# Supplementary Note: Substitutions at the Interface Between a Nanobody and a DUF5655 Domain-Containing Protein

The target was a DUF5655 domain-containing protein from Actinomycetes, and the chain shown may be one domain of it. The binder was a nanobody (VHH) of 112 residues.

Target sequence: MSAILDGMPTRWTCPRCDREFARAGQGHTCVPGCTVEETFAGKAPWQRSVYDAVLEHLRTLGDVHEDAVKVGVFLKRDRKLAELRPRSRDVLVYLWLPSPVETARIAPASWASGPRVGHKLSLRAVSDVDDEVRGWLTAAFAVS

Starting binder sequence: EVQLVESGGGLVQAGGSLRLSCVASGITVETSFLAWYRQPPGNERDWVATIYKDVILYADSVKGRFTVSRDNAKNTLYLQMNSLEPEDTATYYCWDLRYTIWGQGTLVTVSS

Numbering runs sequentially along each chain as shown and does not follow an antibody scheme. All structures and all binding outcomes described here were computed; none was measured.

## The site on the target

The modelled site combined a loop, Pro98 to Thr103, with helical residues that included Leu61, Asp131, Glu132, Gly135, Trp136, Thr138, Ala139, Ala142 and Val143. Much of it was nonpolar, but Glu102, Asp131 and Glu132 gave it an acidic side. In the starting model, the binder's Phe33 (CDR1) lay against the target's Pro98, Ala139 and Val143. Its CDR2 reached Pro98 and Ala142, and its CDR3 covered the ground from Val101 to Trp136. Each round below was compared with the parent sequence, meaning the best design up to that point.

## CDR1, CDR2 and the middle of CDR3

Round 1 combined V55I in CDR2 with R98K in CDR3. Val55 had no steady contact with the target, and Arg98 only grazed the target's Pro100 and Val101. The pair was predicted to be stabilizing for binding, and it became the new parent sequence. Ile55 now rested against the target's Ala142, while Lys98 made similarly light contact with Ser99, Pro100 and Val101. The longer aliphatic side chain at 55 probably helped by reaching the nonpolar surface, though the two changes were not separated.

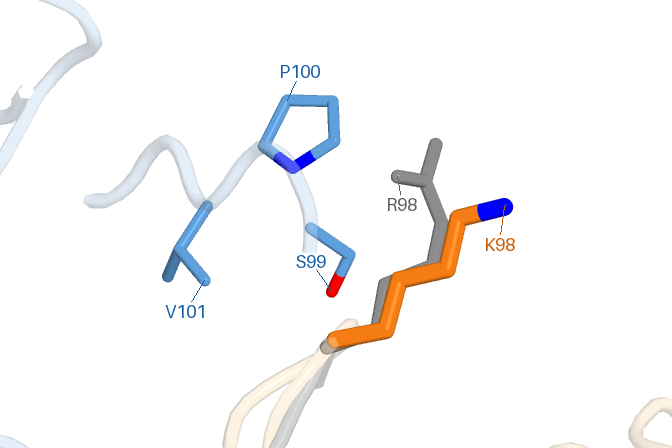
Close-up of R98K near the target's Ser99, Pro100 and Val101, with the old side chain in gray, the new one in orange and target residues in blue. Dashes in these pictures mark polar contacts in a single prediction; the text goes by what most predictions agree on, which may be fewer bonds.

Round 2 combined F33Y in CDR1 with W95Y in CDR3. Phe33 sat against the target's Pro98, Ala139 and Ala142, and Trp95 against Gly135. The variant was predicted to be much weaker than the parent sequence, which was retained. The model did not settle on a reliable pose, so no new contacts can be described. One possible reason is that tyrosine covers less surface than tryptophan at 95.

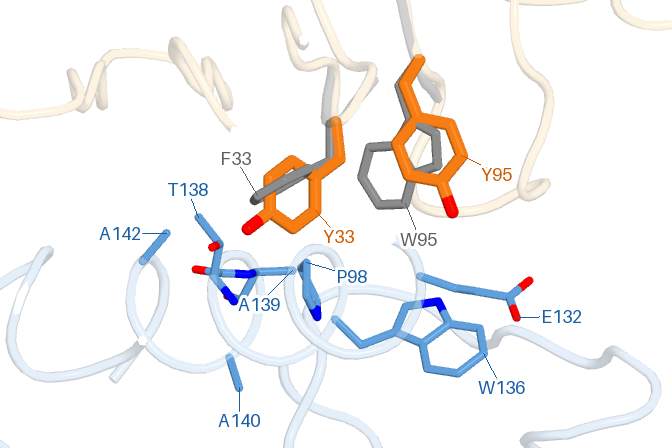
Close-up of F33Y and W95Y, laid onto the earlier design's pose, with target residues including Pro98, Trp136, Ala139 and Ala142.

Round 3 combined I55A with L97E. Ile55 contacted the target's Ala142, and the binder's Leu97 contacted Pro98, Val101 and Ala139. Predicted binding went down sharply, and the parent sequence stayed in place. Again no dependable pose emerged. The likeliest problem is the charge of Glu97, which would have faced a nonpolar patch, although the shortened side chain at 55 may have contributed.

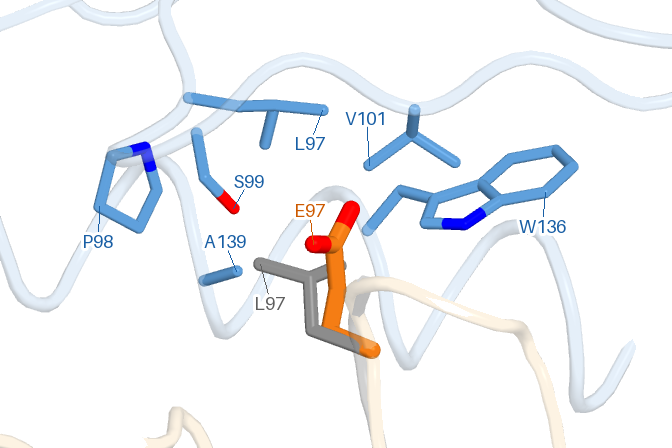
Close-up of L97E, laid onto the earlier design's pose, with target residues including Pro98, Val101, Trp136 and Ala139.

Round 4 combined F33L with L97W. The old residues were those just described: Phe33 on the target's Pro98, Ala139 and Ala142, and Leu97 on Pro98, Val101 and Ala139. The pair was predicted to be strongly destabilizing for binding and was not carried forward. Trp97 kept all of Leu97's contacts and added Trp136, but Leu33 kept only Ala139, and the binder adopted a different pose. The bulk of tryptophan at 97 may have forced that shift; the contact list alone does not explain the size of the loss.

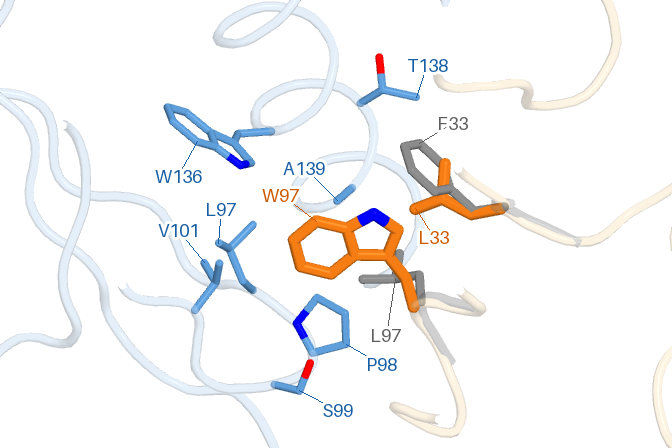
Close-up of L97W and F33L, with the old binder laid onto the new pose, and target residues including Pro98, Val101, Trp136 and Ala139.

Round 5 combined Y52V in CDR2 with L97A and T100S in CDR3. Tyr52 contacted the target's Pro98 and Val143, Leu97 contacted Pro98, Val101 and Ala139, and Thr100 contacted Glu132 and Trp136. The triple variant was predicted to bind more strongly than the parent sequence and replaced it. Val52 now lay on Ala139 and Ala142, the backbone of Ala97 hydrogen-bonded to Trp136, and Ser100 hydrogen-bonded to Glu132. Phe33 moved off Ala139 and Ala142 and onto Ser99 and Val101, while Tyr37 gained a hydrogen bond to the backbone of Asp131. Smaller side chains may have let the loops resettle, but no single substitution can be credited.

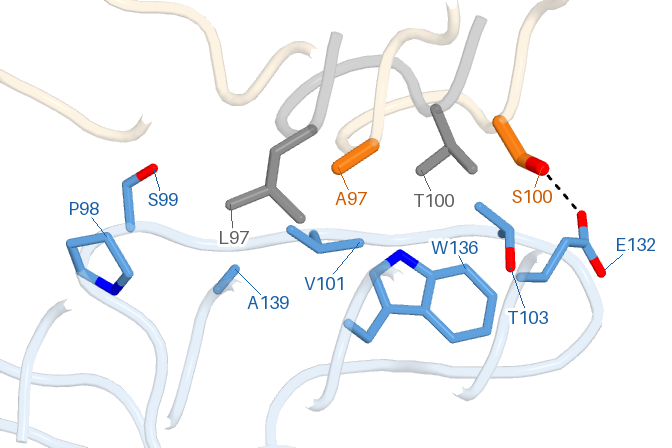
Close-up of L97A and T100S, with target residues including Pro98, Val101, Glu132, Trp136 and Ala139.

## Position 50, position 95 and the CDR3 tip

Round 6 combined T50S with W95Y. Thr50 sat against the target's Thr138, and Trp95 now spanned Glu132, Gly135 and Trp136. Binding was predicted to fall a long way, and the parent sequence was kept. No trustworthy pose was obtained for either new residue. Both substitutions removed bulk, and the smaller ring at 95 may have left part of this surface uncovered.

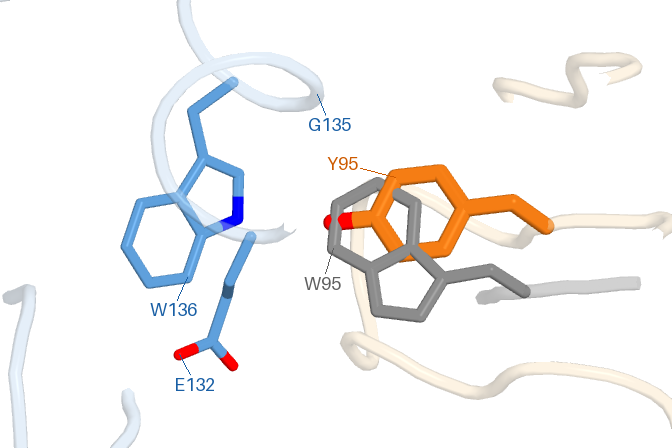
Close-up of W95Y, with the target's Glu132, Gly135 and Trp136.

Round 7 combined K53H in CDR2 with K98W in CDR3. Lys53 lay along the target's Pro98, while Lys98 made light contact with Pro100, Val101, Glu102 and Thr103. The pair was predicted to be strongly destabilizing for binding, so the parent sequence was unchanged. His53 made only a glancing contact with Pro98, and Trp98 formed a hydrogen bond to Ser99. Losing a positive charge close to the target's Glu102 is a plausible cause, but the effect of K53H was not isolated.

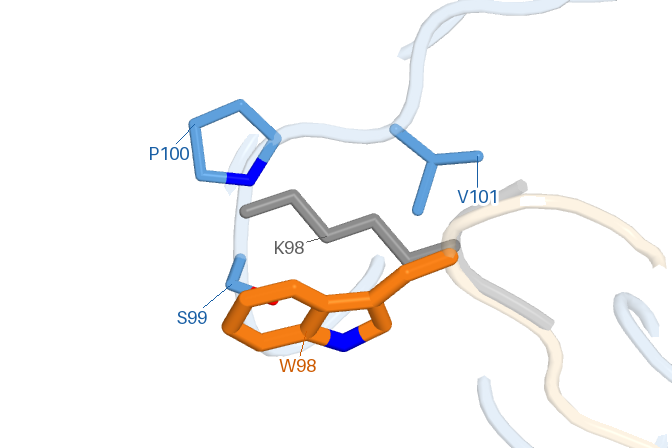
Close-up of K98W, with the target's Ser99, Pro100 and Val101.

Round 8 combined F33M with K53L. Phe33 contacted the target's Pro98, Ser99 and Val101, and Lys53 contacted Pro98. The variant was predicted to be stronger than the parent sequence and took its place. Met33 kept only Pro98, and Leu53 lightly brushed Pro98 and Val143. Elsewhere, Lys98 formed a backbone-to-backbone hydrogen bond with the target's Glu102, and Tyr99 came to rest on that same residue. These new CDR3 contacts may have outweighed the ones lost at 33; the two substitutions cannot be ranked against each other.

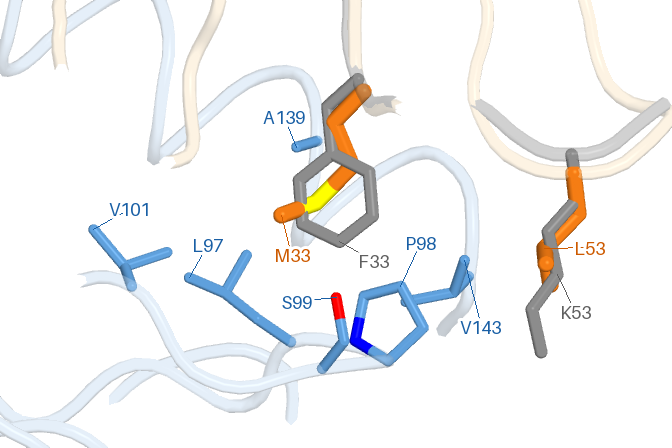
Close-up of F33M and K53L, with target residues including Pro98, Ser99, Val101, Ala139 and Val143.

Round 9 combined T50N with W95I. Thr50 again contacted the target's Thr138, and Trp95 contacted Gly135 and Trp136. Predicted binding went down steeply, and the variant was dropped. The model gave no reliable pose. Isoleucine is nonpolar but lacks tryptophan's broad aromatic surface, which may matter beside Gly135 and Trp136; T50N could also have done harm.

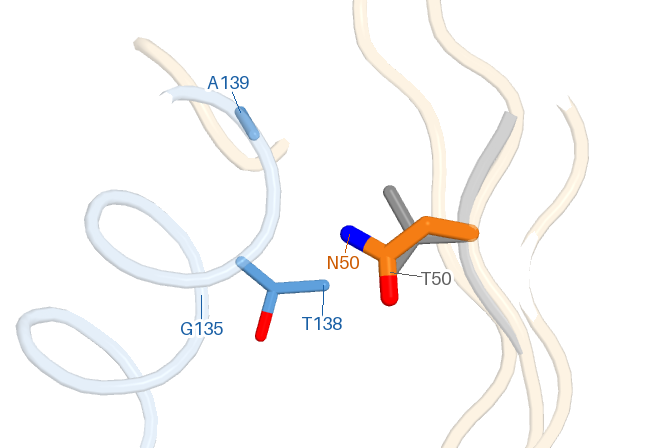
Close-up of T50N, laid onto the earlier design's pose, with the target's Gly135, Thr138 and Ala139.

## The edge of CDR2 and the end of CDR3

Round 10 combined L57K in CDR2 with S100T in CDR3. Leu57 sat on the target's Ala142, and Ser100 both touched and hydrogen-bonded to Glu132. The pair was predicted to be strongly destabilizing for binding, and the parent sequence stood. No confident placement was found for Lys57 or Thr100. A charged lysine is a poor match for the nonpolar contact at Ala142, which may explain part of the loss.

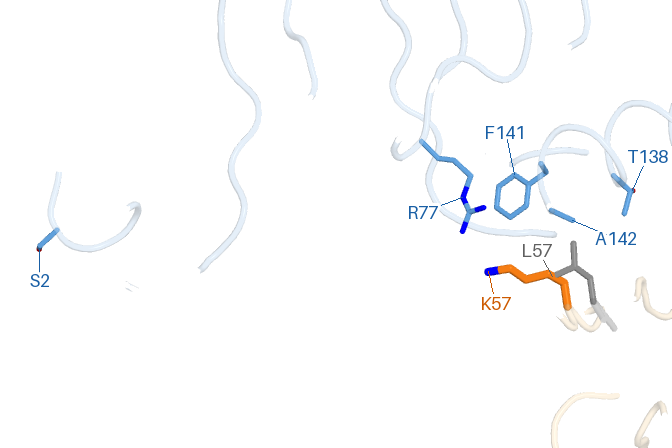
Close-up of L57K, with target residues including Thr138, Phe141 and Ala142.

Round 11 combined L53E with S100M. Leu53 lightly touched the target's Pro98 and Val143, and Ser100 held its contact and hydrogen bond with Glu132. The variant was predicted to be far weaker than the parent sequence, which remained the reference. Glu53 lay on Pro98, and Met100 covered Thr103, Glu132 and Trp136. However, the hydrogen bond to Glu132 was gone, as were Trp95's contact with Trp136 and the links from Lys98 and Tyr99 to Glu102. Methionine's nonpolar side chain cannot replace serine's hydroxyl beside an acidic residue, a likely part of the cost.

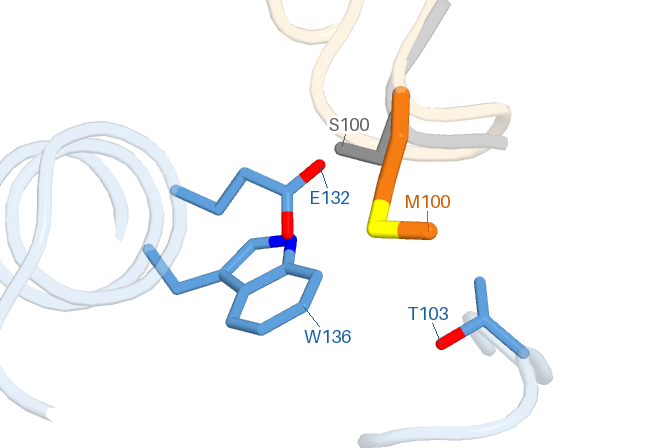
Close-up of S100M, with the target's Thr103, Glu132 and Trp136.

Round 12 combined I55A, Y99D and S100G. Ile55 contacted the target's Ala142 and Val143, Tyr99 contacted Glu102, and Ser100 bonded to Glu132. Binding was predicted to drop greatly, and none of the three changes was carried forward. Ala55 kept only Ala142, Asp99 grazed Thr103, and Gly100 made faint contact with Thr103 and Glu132. The Lys98 backbone bond to Glu102 also disappeared. Repulsion between Asp99 and the target's acidic Glu102 is one plausible factor among the three changes.

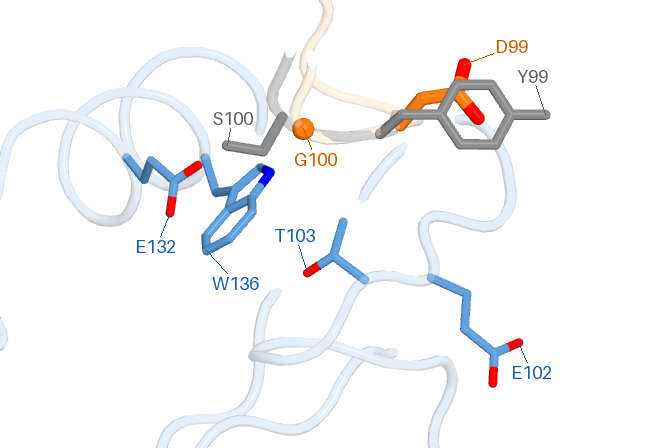
Close-up of S100G and Y99D, with the target's Glu102, Thr103, Glu132 and Trp136.

Round 13 combined Y99R with S100T. Tyr99 rested on the target's Glu102, and Ser100 made its usual contact and hydrogen bond with Glu132. The pair was predicted to be strongly destabilizing for binding, leaving the parent sequence as it was. Despite a charge opposite to that of Glu102, Arg99 found no steady contact. Thr100 still touched Glu132 but lost the hydrogen bond, and the Lys98 bond to Glu102 was lost too. Threonine's extra methyl group may have fitted less well here, though Y99R confounds that reading.

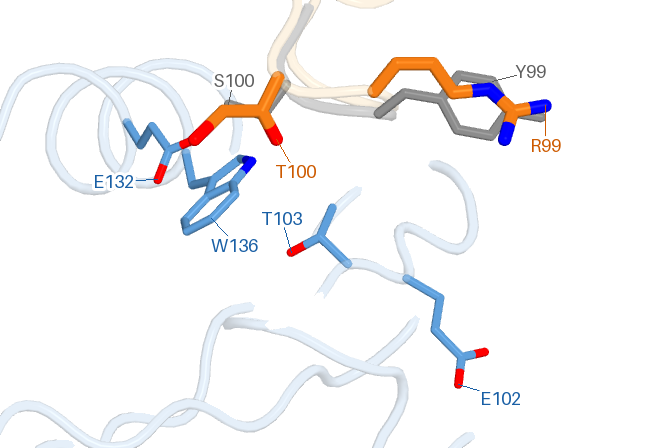
Close-up of S100T and Y99R, with the target's Glu102, Thr103, Glu132 and Trp136.

## The centre of the paratope

Round 14 combined M33Y with W95M. Met33 contacted the target's Pro98, and Trp95 contacted Gly135 and Trp136. The variant was predicted to be weaker than the parent sequence and did not replace it. Tyr33 gained a good deal: contacts with the target's Leu97, Pro98, Val101 and Ala139, and hydrogen bonds to Ser99. Met95, by contrast, only skimmed Asp131, Tyr37 lost its bond to the Asp131 backbone, and Val52 lost Pro98 and Val143. Losing the large aromatic side chain at 95 may have cost more than Tyr33 returned.

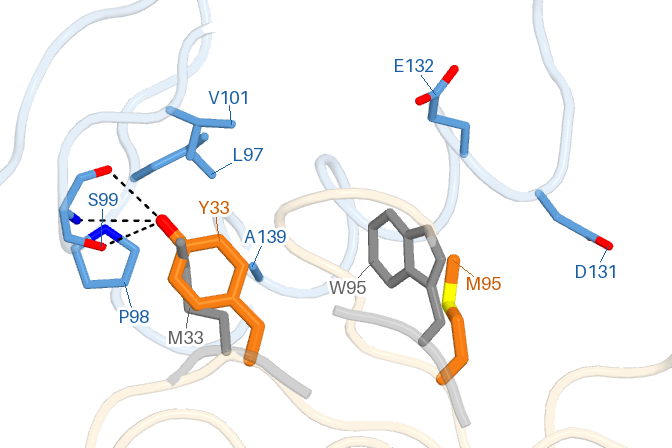
Close-up of M33Y and W95M, with target residues including Pro98, Ser99, Val101, Asp131 and Ala139.

Round 15 combined T50V with V52T. Thr50 contacted the target's Thr138, and Val52 contacted Pro98, Ala139, Ala142 and Val143. Predicted binding went down by a large margin, and the parent sequence was retained. Val50 touched both Thr138 and Ala139, but Thr52 made only light contact with Pro98, Ala142 and Val143. Tyr99 also left Glu102, and Ser100 no longer lay against Glu132. A polar hydroxyl at 52 probably suits this nonpolar patch poorly, although T50V was tested alongside it.

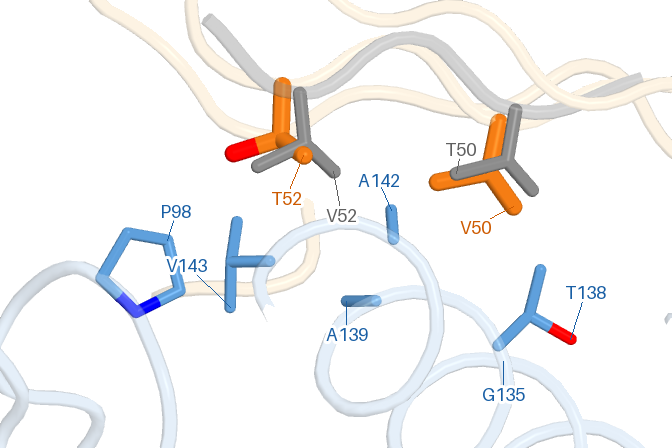
Close-up of V52T and T50V, with target residues including Pro98, Thr138, Ala139, Ala142 and Val143.

## The final design

The best design was the parent sequence set in round 8. It carried F33M, Y52V, K53L, V55I, L97A, R98K and T100S, and was predicted to bind far more strongly than the starting design. Its modelled interface also included a salt bridge between the binder's Arg45 and the target's Asp131.

Final binder sequence: EVQLVESGGGLVQAGGSLRLSCVASGITVETSMLAWYRQPPGNERDWVATIVLDIILYADSVKGRFTVSRDNAKNTLYLQMNSLEPEDTATYYCWDAKYSIWGQGTLVTVSS

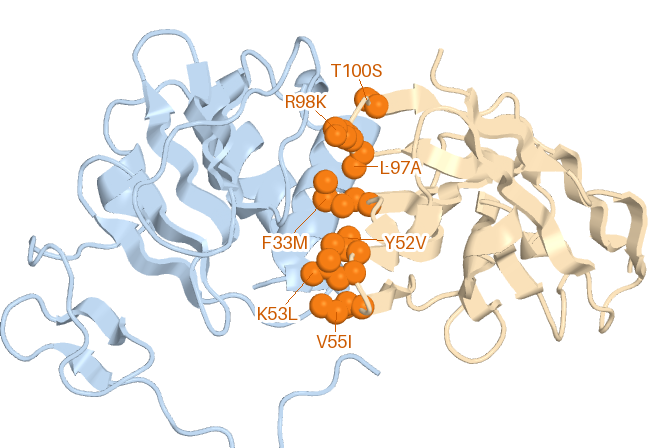
The whole final complex, with the target in pale blue, the binder in pale orange and the side chains that differ from the start as orange spheres.

## What this target wants from a binder

The predictions favor a nonpolar CDR2 against the target's Pro98, Ala139, Ala142 and Val143: valine at 52, isoleucine at 55 and leucine at 57. Polar, charged or shortened replacements there all came with large predicted losses, though always alongside other changes. Threonine at 50, beside Thr138, is best left alone, since serine, asparagine and valine each appeared in much weaker variants.

In CDR3, tryptophan at 95 looks central. Tyrosine, isoleucine and methionine all accompanied predicted losses, but never as the only change. Position 97 seems to favor a small residue such as alanine over glutamate or tryptophan. Lysine at 98 and tyrosine at 99 suit the neighborhood of Glu102, and serine at 100 suits Glu132, where methionine, glycine and threonine all lost the hydrogen bond or gave no clear pose.

Position 33 is less certain: methionine was in the best design, yet tyrosine made more contacts in a weaker one. Leucine at 53 is likewise supported only in combination. Overall, the predictions favor nonpolar CDR2 side chains, a broad aromatic at 95 and a compact CDR3 that can reach the acidic residues, and they advise against putting charge into the nonpolar patch or bulk at 97.